# Editing a minibinder against a DUF2383 domain

The target's only tryptophan sat among methionines, leucines and valines on a largely hydrophobic helical surface. This was the site for a 67-residue minibinder against a DUF2383 domain-containing protein from Eubacteriales. All structures were generated by modelling, and their effects on binding were computed rather than measured.

Target sequence: MTEQDTIKLLCECDAGTQMGVASLDEVLDYVSNKEFKQYLLDCKEDHQKVKEEIRSLLAEHHHEGKAPGPMAKSMSWLKTNVKLVLNESDETIADLMTDGCNMGIKSLNKYLNQYKAADEKSRAMAIRLIGLEEGLVKDIRVFL

Starting binder: VRRRRSRAARRRRLKRQLRVAFALFDDVADAYDADDGDDGDDDDDLAKLFFDLFNYIYRLVKLIKRQ

Folding the sequences together gives this model.
Amino acid sequence: MTEQDTIKLLCECDAGTQMGVASLDEVLDYVSNKEFKQYLLDCKEDHQKVKEEIRSLLAEHHHEGKAPGPMAKSMSWLKTNVKLVLNESDETIADLMTDGCNMGIKSLNKYLNQYKAADEKSRAMAIRLIGLEEGLVKDIRVFL
Amino acid sequence: VRRRRSRAARRRRLKRQLRVAFALFDDVADAYDADDGDDGDDDDDLAKLFFDLFNYIYRLVKLIKRQ
């Protein structure tokens, strides 16, 4: 039960982290403002550090982790690319990233409520991811 | 100069087509997501429309990026 919830929570964090990195990679080349780009690059680096720690924790449970769902990945790609080709601007990128971060924050909190028996290390990883997403939303709000 | 204007005009036309298609896609995606009950035949038609529209928009994005 505790190990089951721990693995499930870590797997959702793993999938969410990979989705976050992929979303950042999709927009980075389009960013014009250097400070904005630096915020996104720093956020990507922090997500990659979290990914490494999540994978390490999953390895302690002999588990390989979870990739993002193909449909969720495809829908995210489509929305991002449609919005960018229609209006390539820092405002569009900030809008997309804010939406993605808010969706991630919502999902991670739902998983924390769902996997109540998860151990403290896994819950701390989810809380750390929420903090990264919240921090990015705050940092990029000026570019909206 | 003539080639530059032709390319720009085509890109604008493709963007207009994309705006219309994506607006429709949003409506279809909301209907598809909201109607997650297993309703049988109507769900199959909606699912086909969803994926056909996804693929059409995907091709428009690729065409616009090549311009």

The site ran from target Met71 to Leu86 and included that tryptophan, Trp77. The binder met it with two helices: helix 1 contributed positions 15 to 33, and helix 2 positions 45 to 65. Each step edited the parent, meaning the best binder so far.

## Step 1

L18N, F25M, Y58E and V61T changed both helices. Binder Leu18 had touched target Val82 and Leu86, Phe25 had met Met75 and Leu78, Tyr58 lay against Trp77, and Val61 against Val82. The variant was predicted to weaken binding greatly. No reliable pose emerged, plausibly because three hydrophobic contacts had been handed to polar or charged groups.

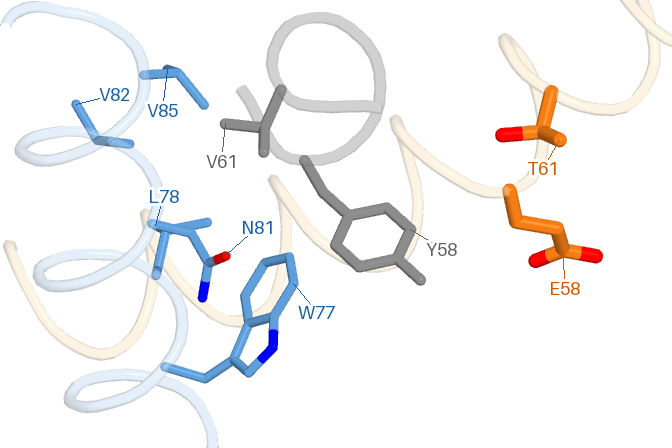
V61T and Y58E on the parent's pose near target Trp77 and Val82, with old side chains gray, new ones orange and target residues blue. The close-ups each come from a single predicted structure, whose polar contacts are dashed; the text counts only contacts that most of the models share.

## Step 2

Next came K15M, L18T, A29G and F51M. Lys15 and Leu18 had shared target Leu86, Ala29 grazed Met75, and Phe51 rested on Met71. This set underperformed badly in silico, and its placement was uncertain. Threonine offers less nonpolar surface than leucine, and glycine tends to loosen helices, so either could have contributed.

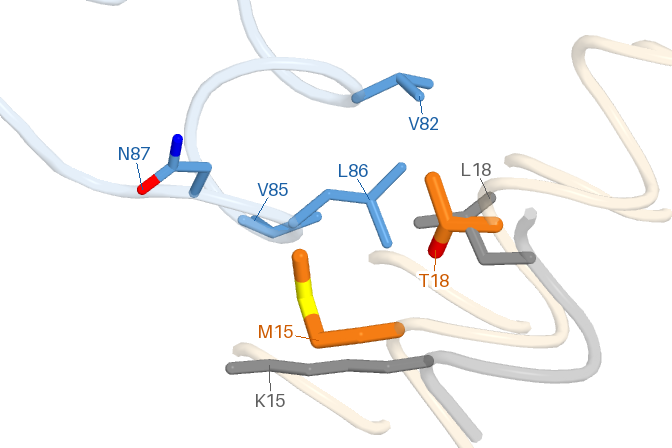
K15M and L18T laid onto the parent's pose, beside target Val82 and Leu86.

## Step 3

L18F, F22P and F54E replaced the residues covering target Val82 and Leu86, Lys79 and Val82, and Ser74 and Leu78, respectively. The modelled interface deteriorated sharply, leaving no dependable arrangement. Proline probably disrupted helix 1, while glutamate would have brought a charge against the target's Leu78.

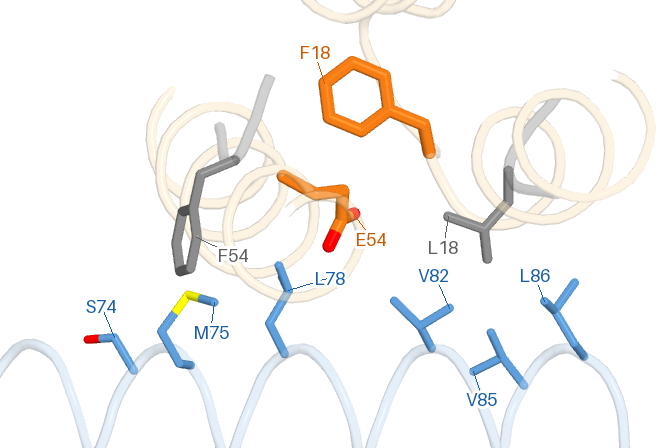
L18F and F54E overlaid on the parent's pose, with target Ser74, Leu78, Val82 and Leu86.

## Step 4

L18D, F22H and V61E altered three residues that all touched target Val82. Together they were expected to hurt binding severely. The binder could not be placed with confidence. Surrounding a valine with two carboxylates and a histidine would likely cost hydration without repaying it in packing.

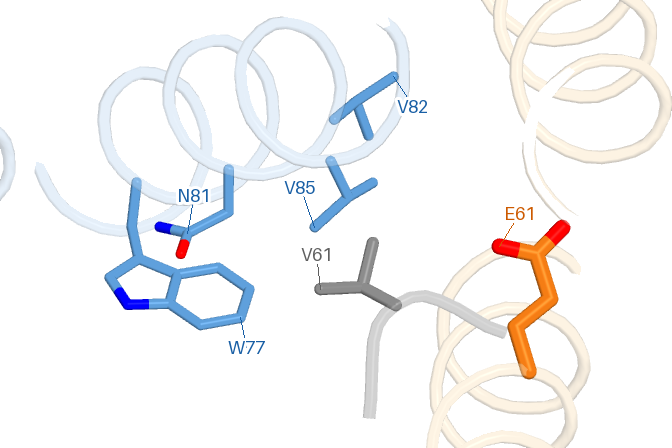
V61E shown on the parent's pose, near target Trp77, Asn81, Val82 and Val85.

## Step 5

The edits were R19I, F22L, I57L and V61A. Arg19 had leaned on target Leu86, Phe22 on Lys79 and Val82, Ile57 on Leu78, and Val61 on Val82. The result fell far below the parent in silico and had no trustworthy pose. Every replacement was hydrophobic, suggesting that shape also mattered: both edits facing Val82 removed bulk.

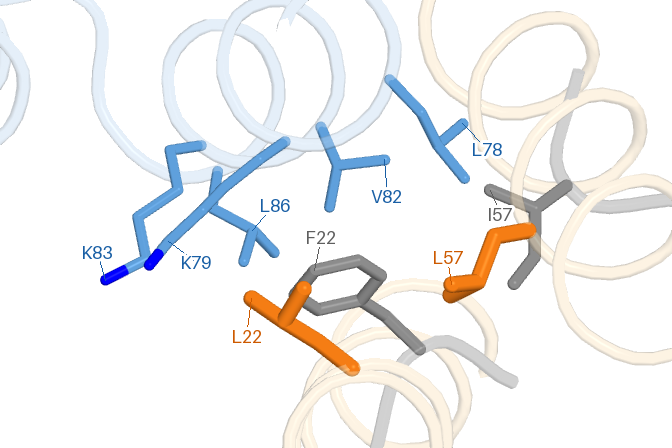
F22L and I57L beside target Leu78, Lys79 and Val82.

## Step 6

K15L, L18A and A29G changed Lys15 by target Leu86, Leu18 by Val82 and Leu86, and Ala29 at the edge of Met75. A large weakening of binding was predicted. Leu15 still reached Leu86, but neither Ala18 nor Gly29 held a steady contact. Losing Leu18's packing seemed the likeliest cause, although glycine may also have destabilized the helix.

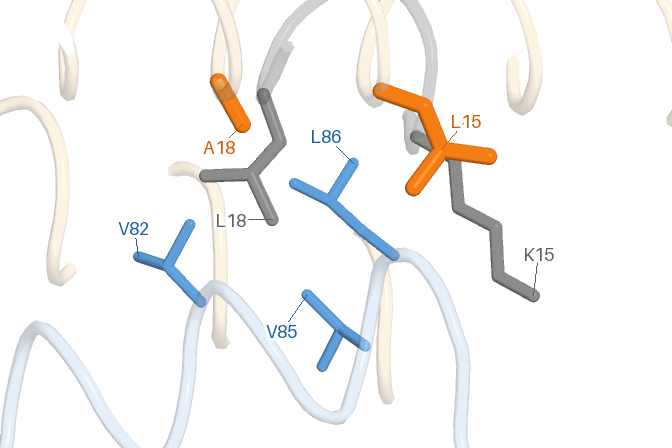
K15L and L18A facing target Val82, Val85 and Leu86.

## Step 7

L18N came with F25Y, F50L and F54L. Besides Leu18's contacts with target Val82 and Leu86, this involved three phenylalanines that together covered Met71, Ser74, Met75 and Leu78. The variant underperformed by a wide margin in silico. Its pose was unresolved, perhaps because a polar residue at 18 and two smaller side chains thinned the packing at both ends.

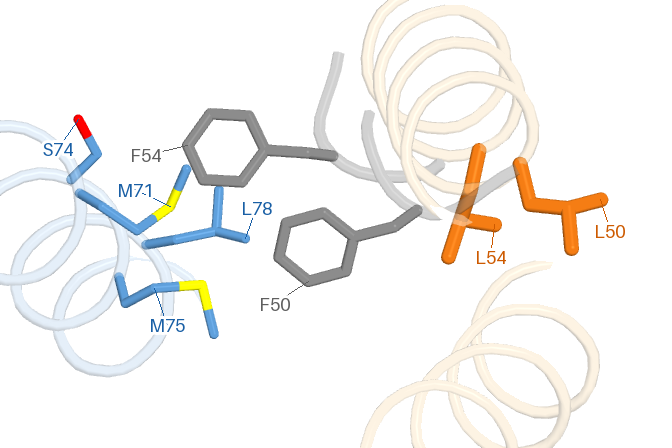
F50L and F54L placed on the parent's pose, opposite target Met71, Ser74, Met75 and Leu78.

## Step 8

K15H, L18W, I57F and Y58F put new rings at four positions. The first two had contacted target Leu86, while Ile57 met Leu78 and Tyr58 met Trp77. The modelled interface deteriorated greatly, and no convincing complex formed. Tryptophan at 18 and phenylalanine at 57 may have crowded spaces suited to aliphatic side chains.

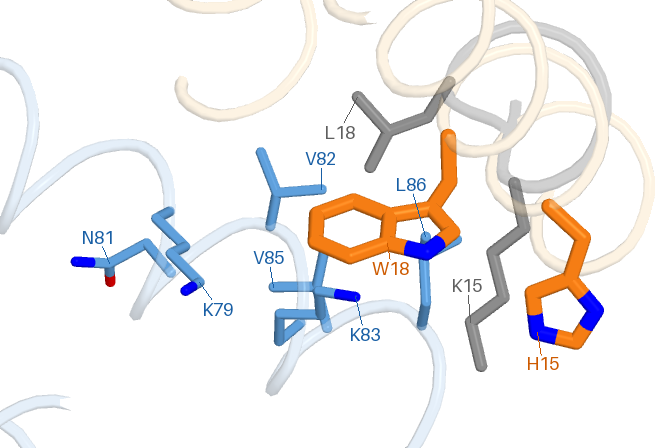
L18W and K15H superposed on the parent's pose, near target Val82, Val85 and Leu86.

## Step 9

L18F, F25L and F54Y redistributed aromatic bulk. Leu18 had sat against target Val82 and Leu86, with Phe25 and Phe54 flanking Leu78. The combination was expected to hurt binding heavily. With no reliable pose, the cause stayed open, though every variant replacing Leu18 so far had fared similarly, whether the substitute was small, polar or bulky.

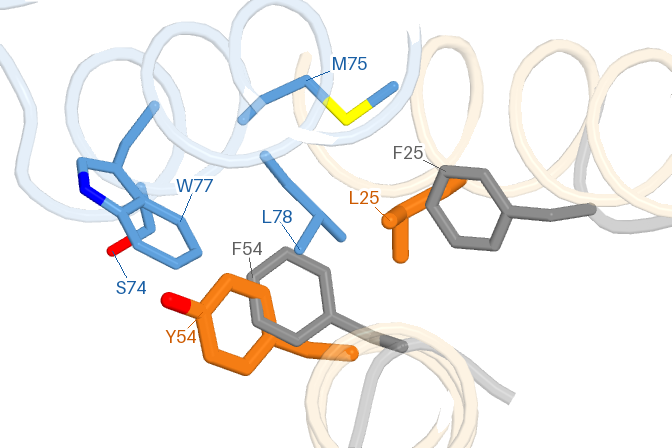
F54Y and F25L around target Ser74, Met75 and Leu78.

## Step 10

F22Y, F25Y and F54Q added polar groups in place of three phenylalanines. Phe22 had touched target Lys79 and Val82, Phe25 Met75 and Leu78, and Phe54 Ser74 and Leu78. Predicted binding was essentially unchanged, so the parent stayed. Tyr22 kept both partners, while Tyr25 and Gln54 kept only Leu78. The retained rings and glutamine's methylenes apparently preserved enough packing.

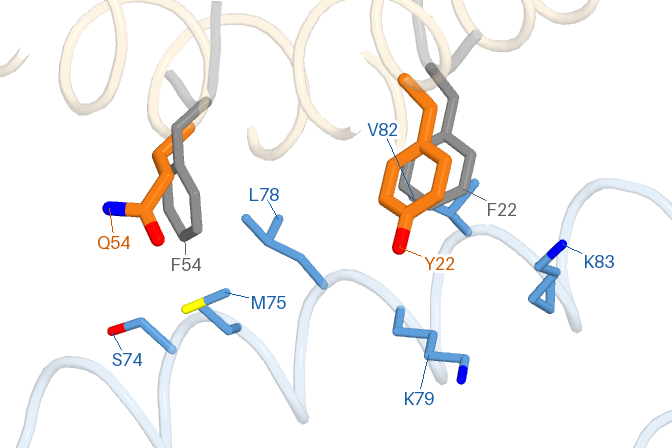
F22Y and F54Q with target Ser74, Leu78, Lys79 and Val82.

## Step 11

F51L, F54M, Y58W and K65S all lay on helix 2. Phe51 had met target Met71, Phe54 Ser74 and Leu78, and Tyr58 Trp77, while Lys65 hydrogen-bonded to Asn81 and rested on Val85. In silico, the variant underperformed severely. The first three replacements kept their partners, but Ser65 lost the hydrogen bond and only brushed Val85. Serine was probably too short, though altered fit elsewhere could also have mattered.

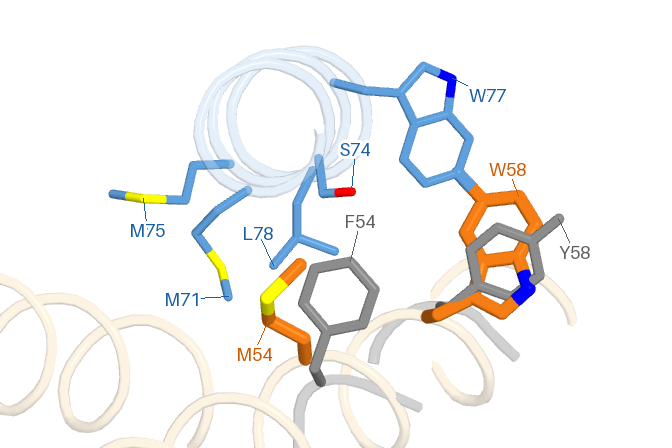
F54M and Y58W against target Ser74, Trp77 and Leu78.

## Step 12

L18K, R19Y and F51Q changed two neighbors of target Leu86 and one of Met71. They were predicted to weaken binding drastically, and no well-defined pose remained. Lysine would have carried a charge toward target Val82 and Leu86, a likely penalty on that nonpolar patch.

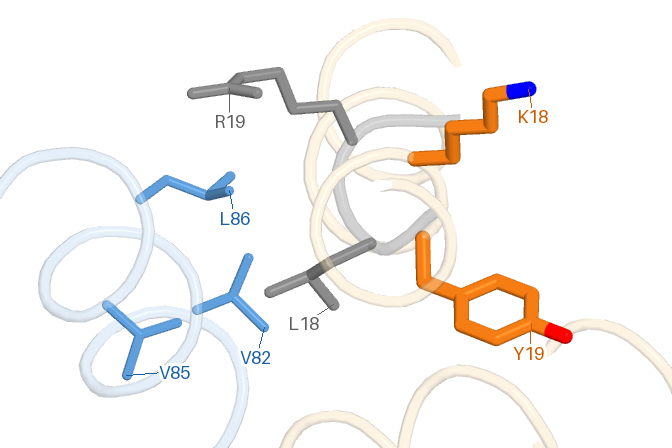
L18K and R19Y mapped onto the parent's pose, by target Val82, Val85 and Leu86.

## Step 13

This step combined F25Y, D26N, A31E and V61I. Phe25 had touched target Met75 and Leu78, and Val61 only Val82, whereas Asp26 and Ala31 had no lasting contact. The modelled interface improved, and the variant became the parent with all four edits.

Ile61 reached target Trp77 and Asn81 as well as Val82. Tyr25 retained only Leu78, and Asn26 and Glu31 made no steady contact. Isoleucine's extra carbon plausibly filled spare room, but its contribution was not isolated.

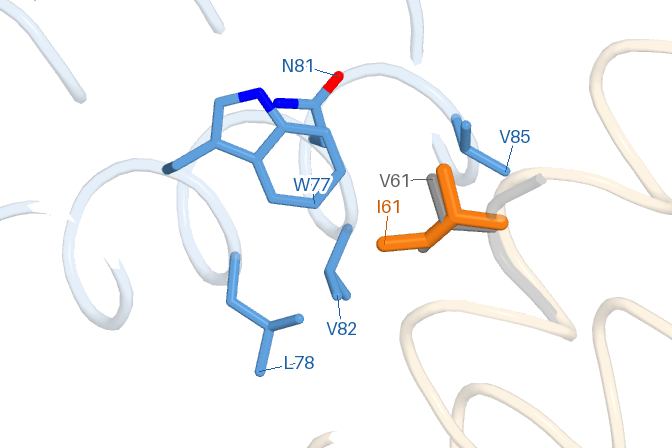
V61I among target Trp77, Asn81 and Val82.

## Step 14

F22Y, D33F and D45R followed. Phe22 had lain against target Lys79 and Val82, and neither aspartate had engaged the target consistently. The variant outperformed its parent in silico, so all three edits were carried forward.

Tyr22 preserved its contacts, Arg45 gained none, and Phe33 settled against target Met75. Aromatic rings pack well with methionine, and this one may have restored the cover lost with F25Y. The removal of two negative charges could also have contributed.

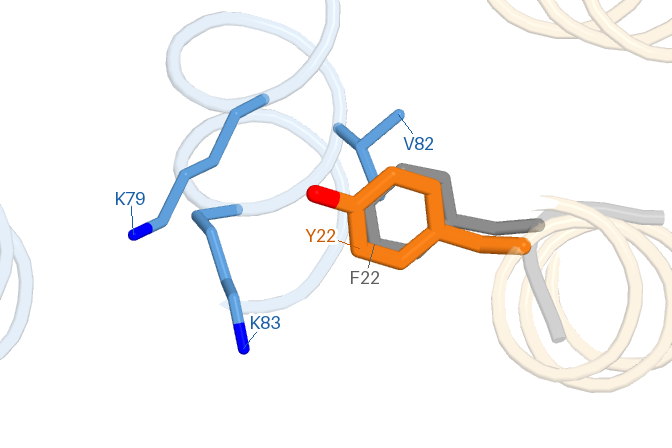
F22Y beside target Lys79, Val82 and Lys83.

## Step 15

L18K, I61F and K65Q changed Leu18 at target Val82 and Leu86, Ile61 at Trp77, Asn81 and Val82, and Lys65 at Asn81 and Val85. The set was expected to hurt binding greatly. No credible pose was found. A charge at 18 and an oversized ring at 61 might both have disturbed the packing around Val82.

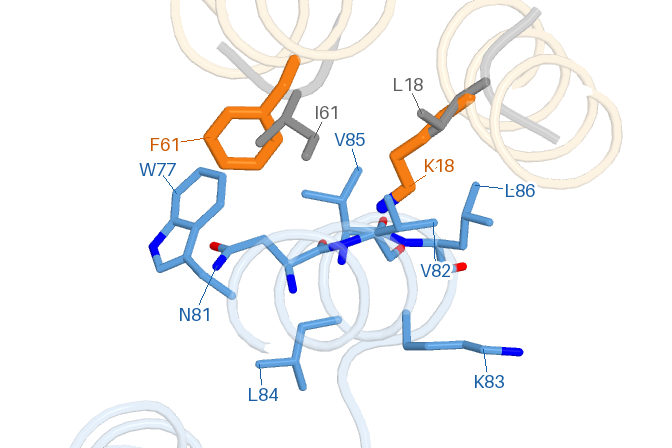
I61F and L18K laid onto the parent's pose, around target Trp77, Asn81, Val82 and Leu86.

## Step 16

F33L, F51Y and F54V replaced rings that had contacted target Met75, Met71, and Ser74 with Leu78, respectively. The modelled interface deteriorated, though less steeply than in the other losses. Leu33 still met Met75, but Tyr51 only skimmed Met71, and Val54 barely reached Leu78. Target Met75 also lost binder Phe50 and gained Tyr25. Looser packing along helix 2 was a reasonable explanation.

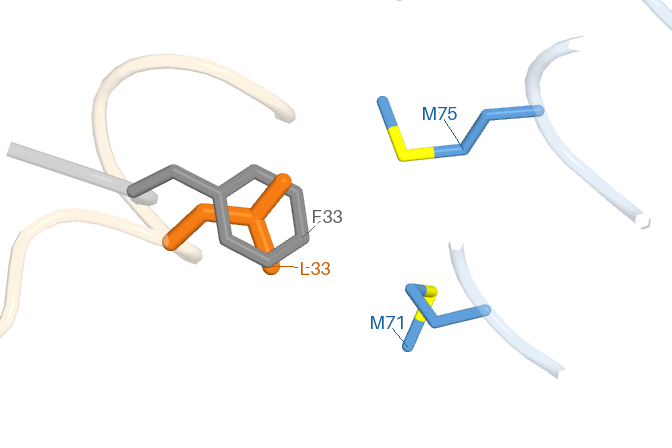
F33L near target Met71 and Met75.

## Step 17

L18K, Y25A, F51I and Y58L altered the partners of target Val82 and Leu86, Leu78, Met71, and Trp77, in that order. Binding was predicted to weaken markedly, with no settled pose. Removing three rings while adding a charge at 18 probably left too little complementary surface.

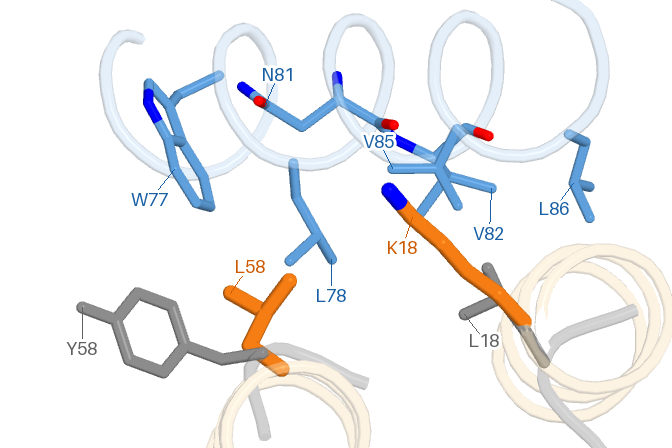
L18K and Y58L overlaid on the parent's pose, with target Trp77, Val82 and Leu86.

## The resulting design

The best design came from step 14 and carried F22Y, F25Y, D26N, A31E, D33F, D45R and V61I. It outperformed the starting binder in silico, with a confidently predicted interface.

Final binder: VRRRRSRAARRRRLKRQLRVAYALYNDVADEYFADDGDDGDDDDRLAKLFFDLFNYIYRLIKLIKRQ

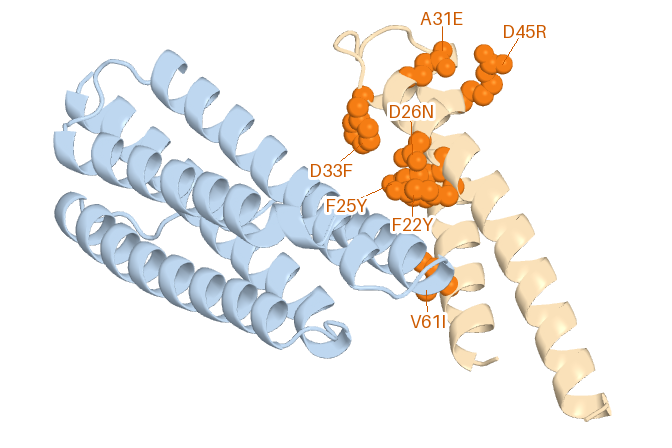
The final complex, with the target pale blue, the binder pale orange and side chains changed from the start as orange spheres.

## What the target wanted

The predictions favored close hydrophobic packing from both helices. Around target Val82 and Leu86, that meant leucine at binder position 18, phenylalanine or tyrosine at 22, and isoleucine at 61, which also reached Trp77. Every replacement of Leu18 accompanied a large predicted loss, although none was tested alone.

Toward target Met71, Met75 and Leu78, the favored design used phenylalanines at 33, 50, 51 and 54, tyrosine at 25 and isoleucine at 57. Position 54 accepted glutamine in one combination, so its ring did not appear essential. Binder Tyr58 covered target Trp77, Lys15 and Arg19 bordered Leu86, Ile64 met Val85, and the long Lys65 supplied the hydrogen bond to Asn81.

As every edit was made in a group, the cautions remained inferences. The predictions disfavored charges facing target Val82, smaller or much bulkier residues at 18 and 61, shortening Lys65, removing several rings at once, and proline or glycine within helix 1.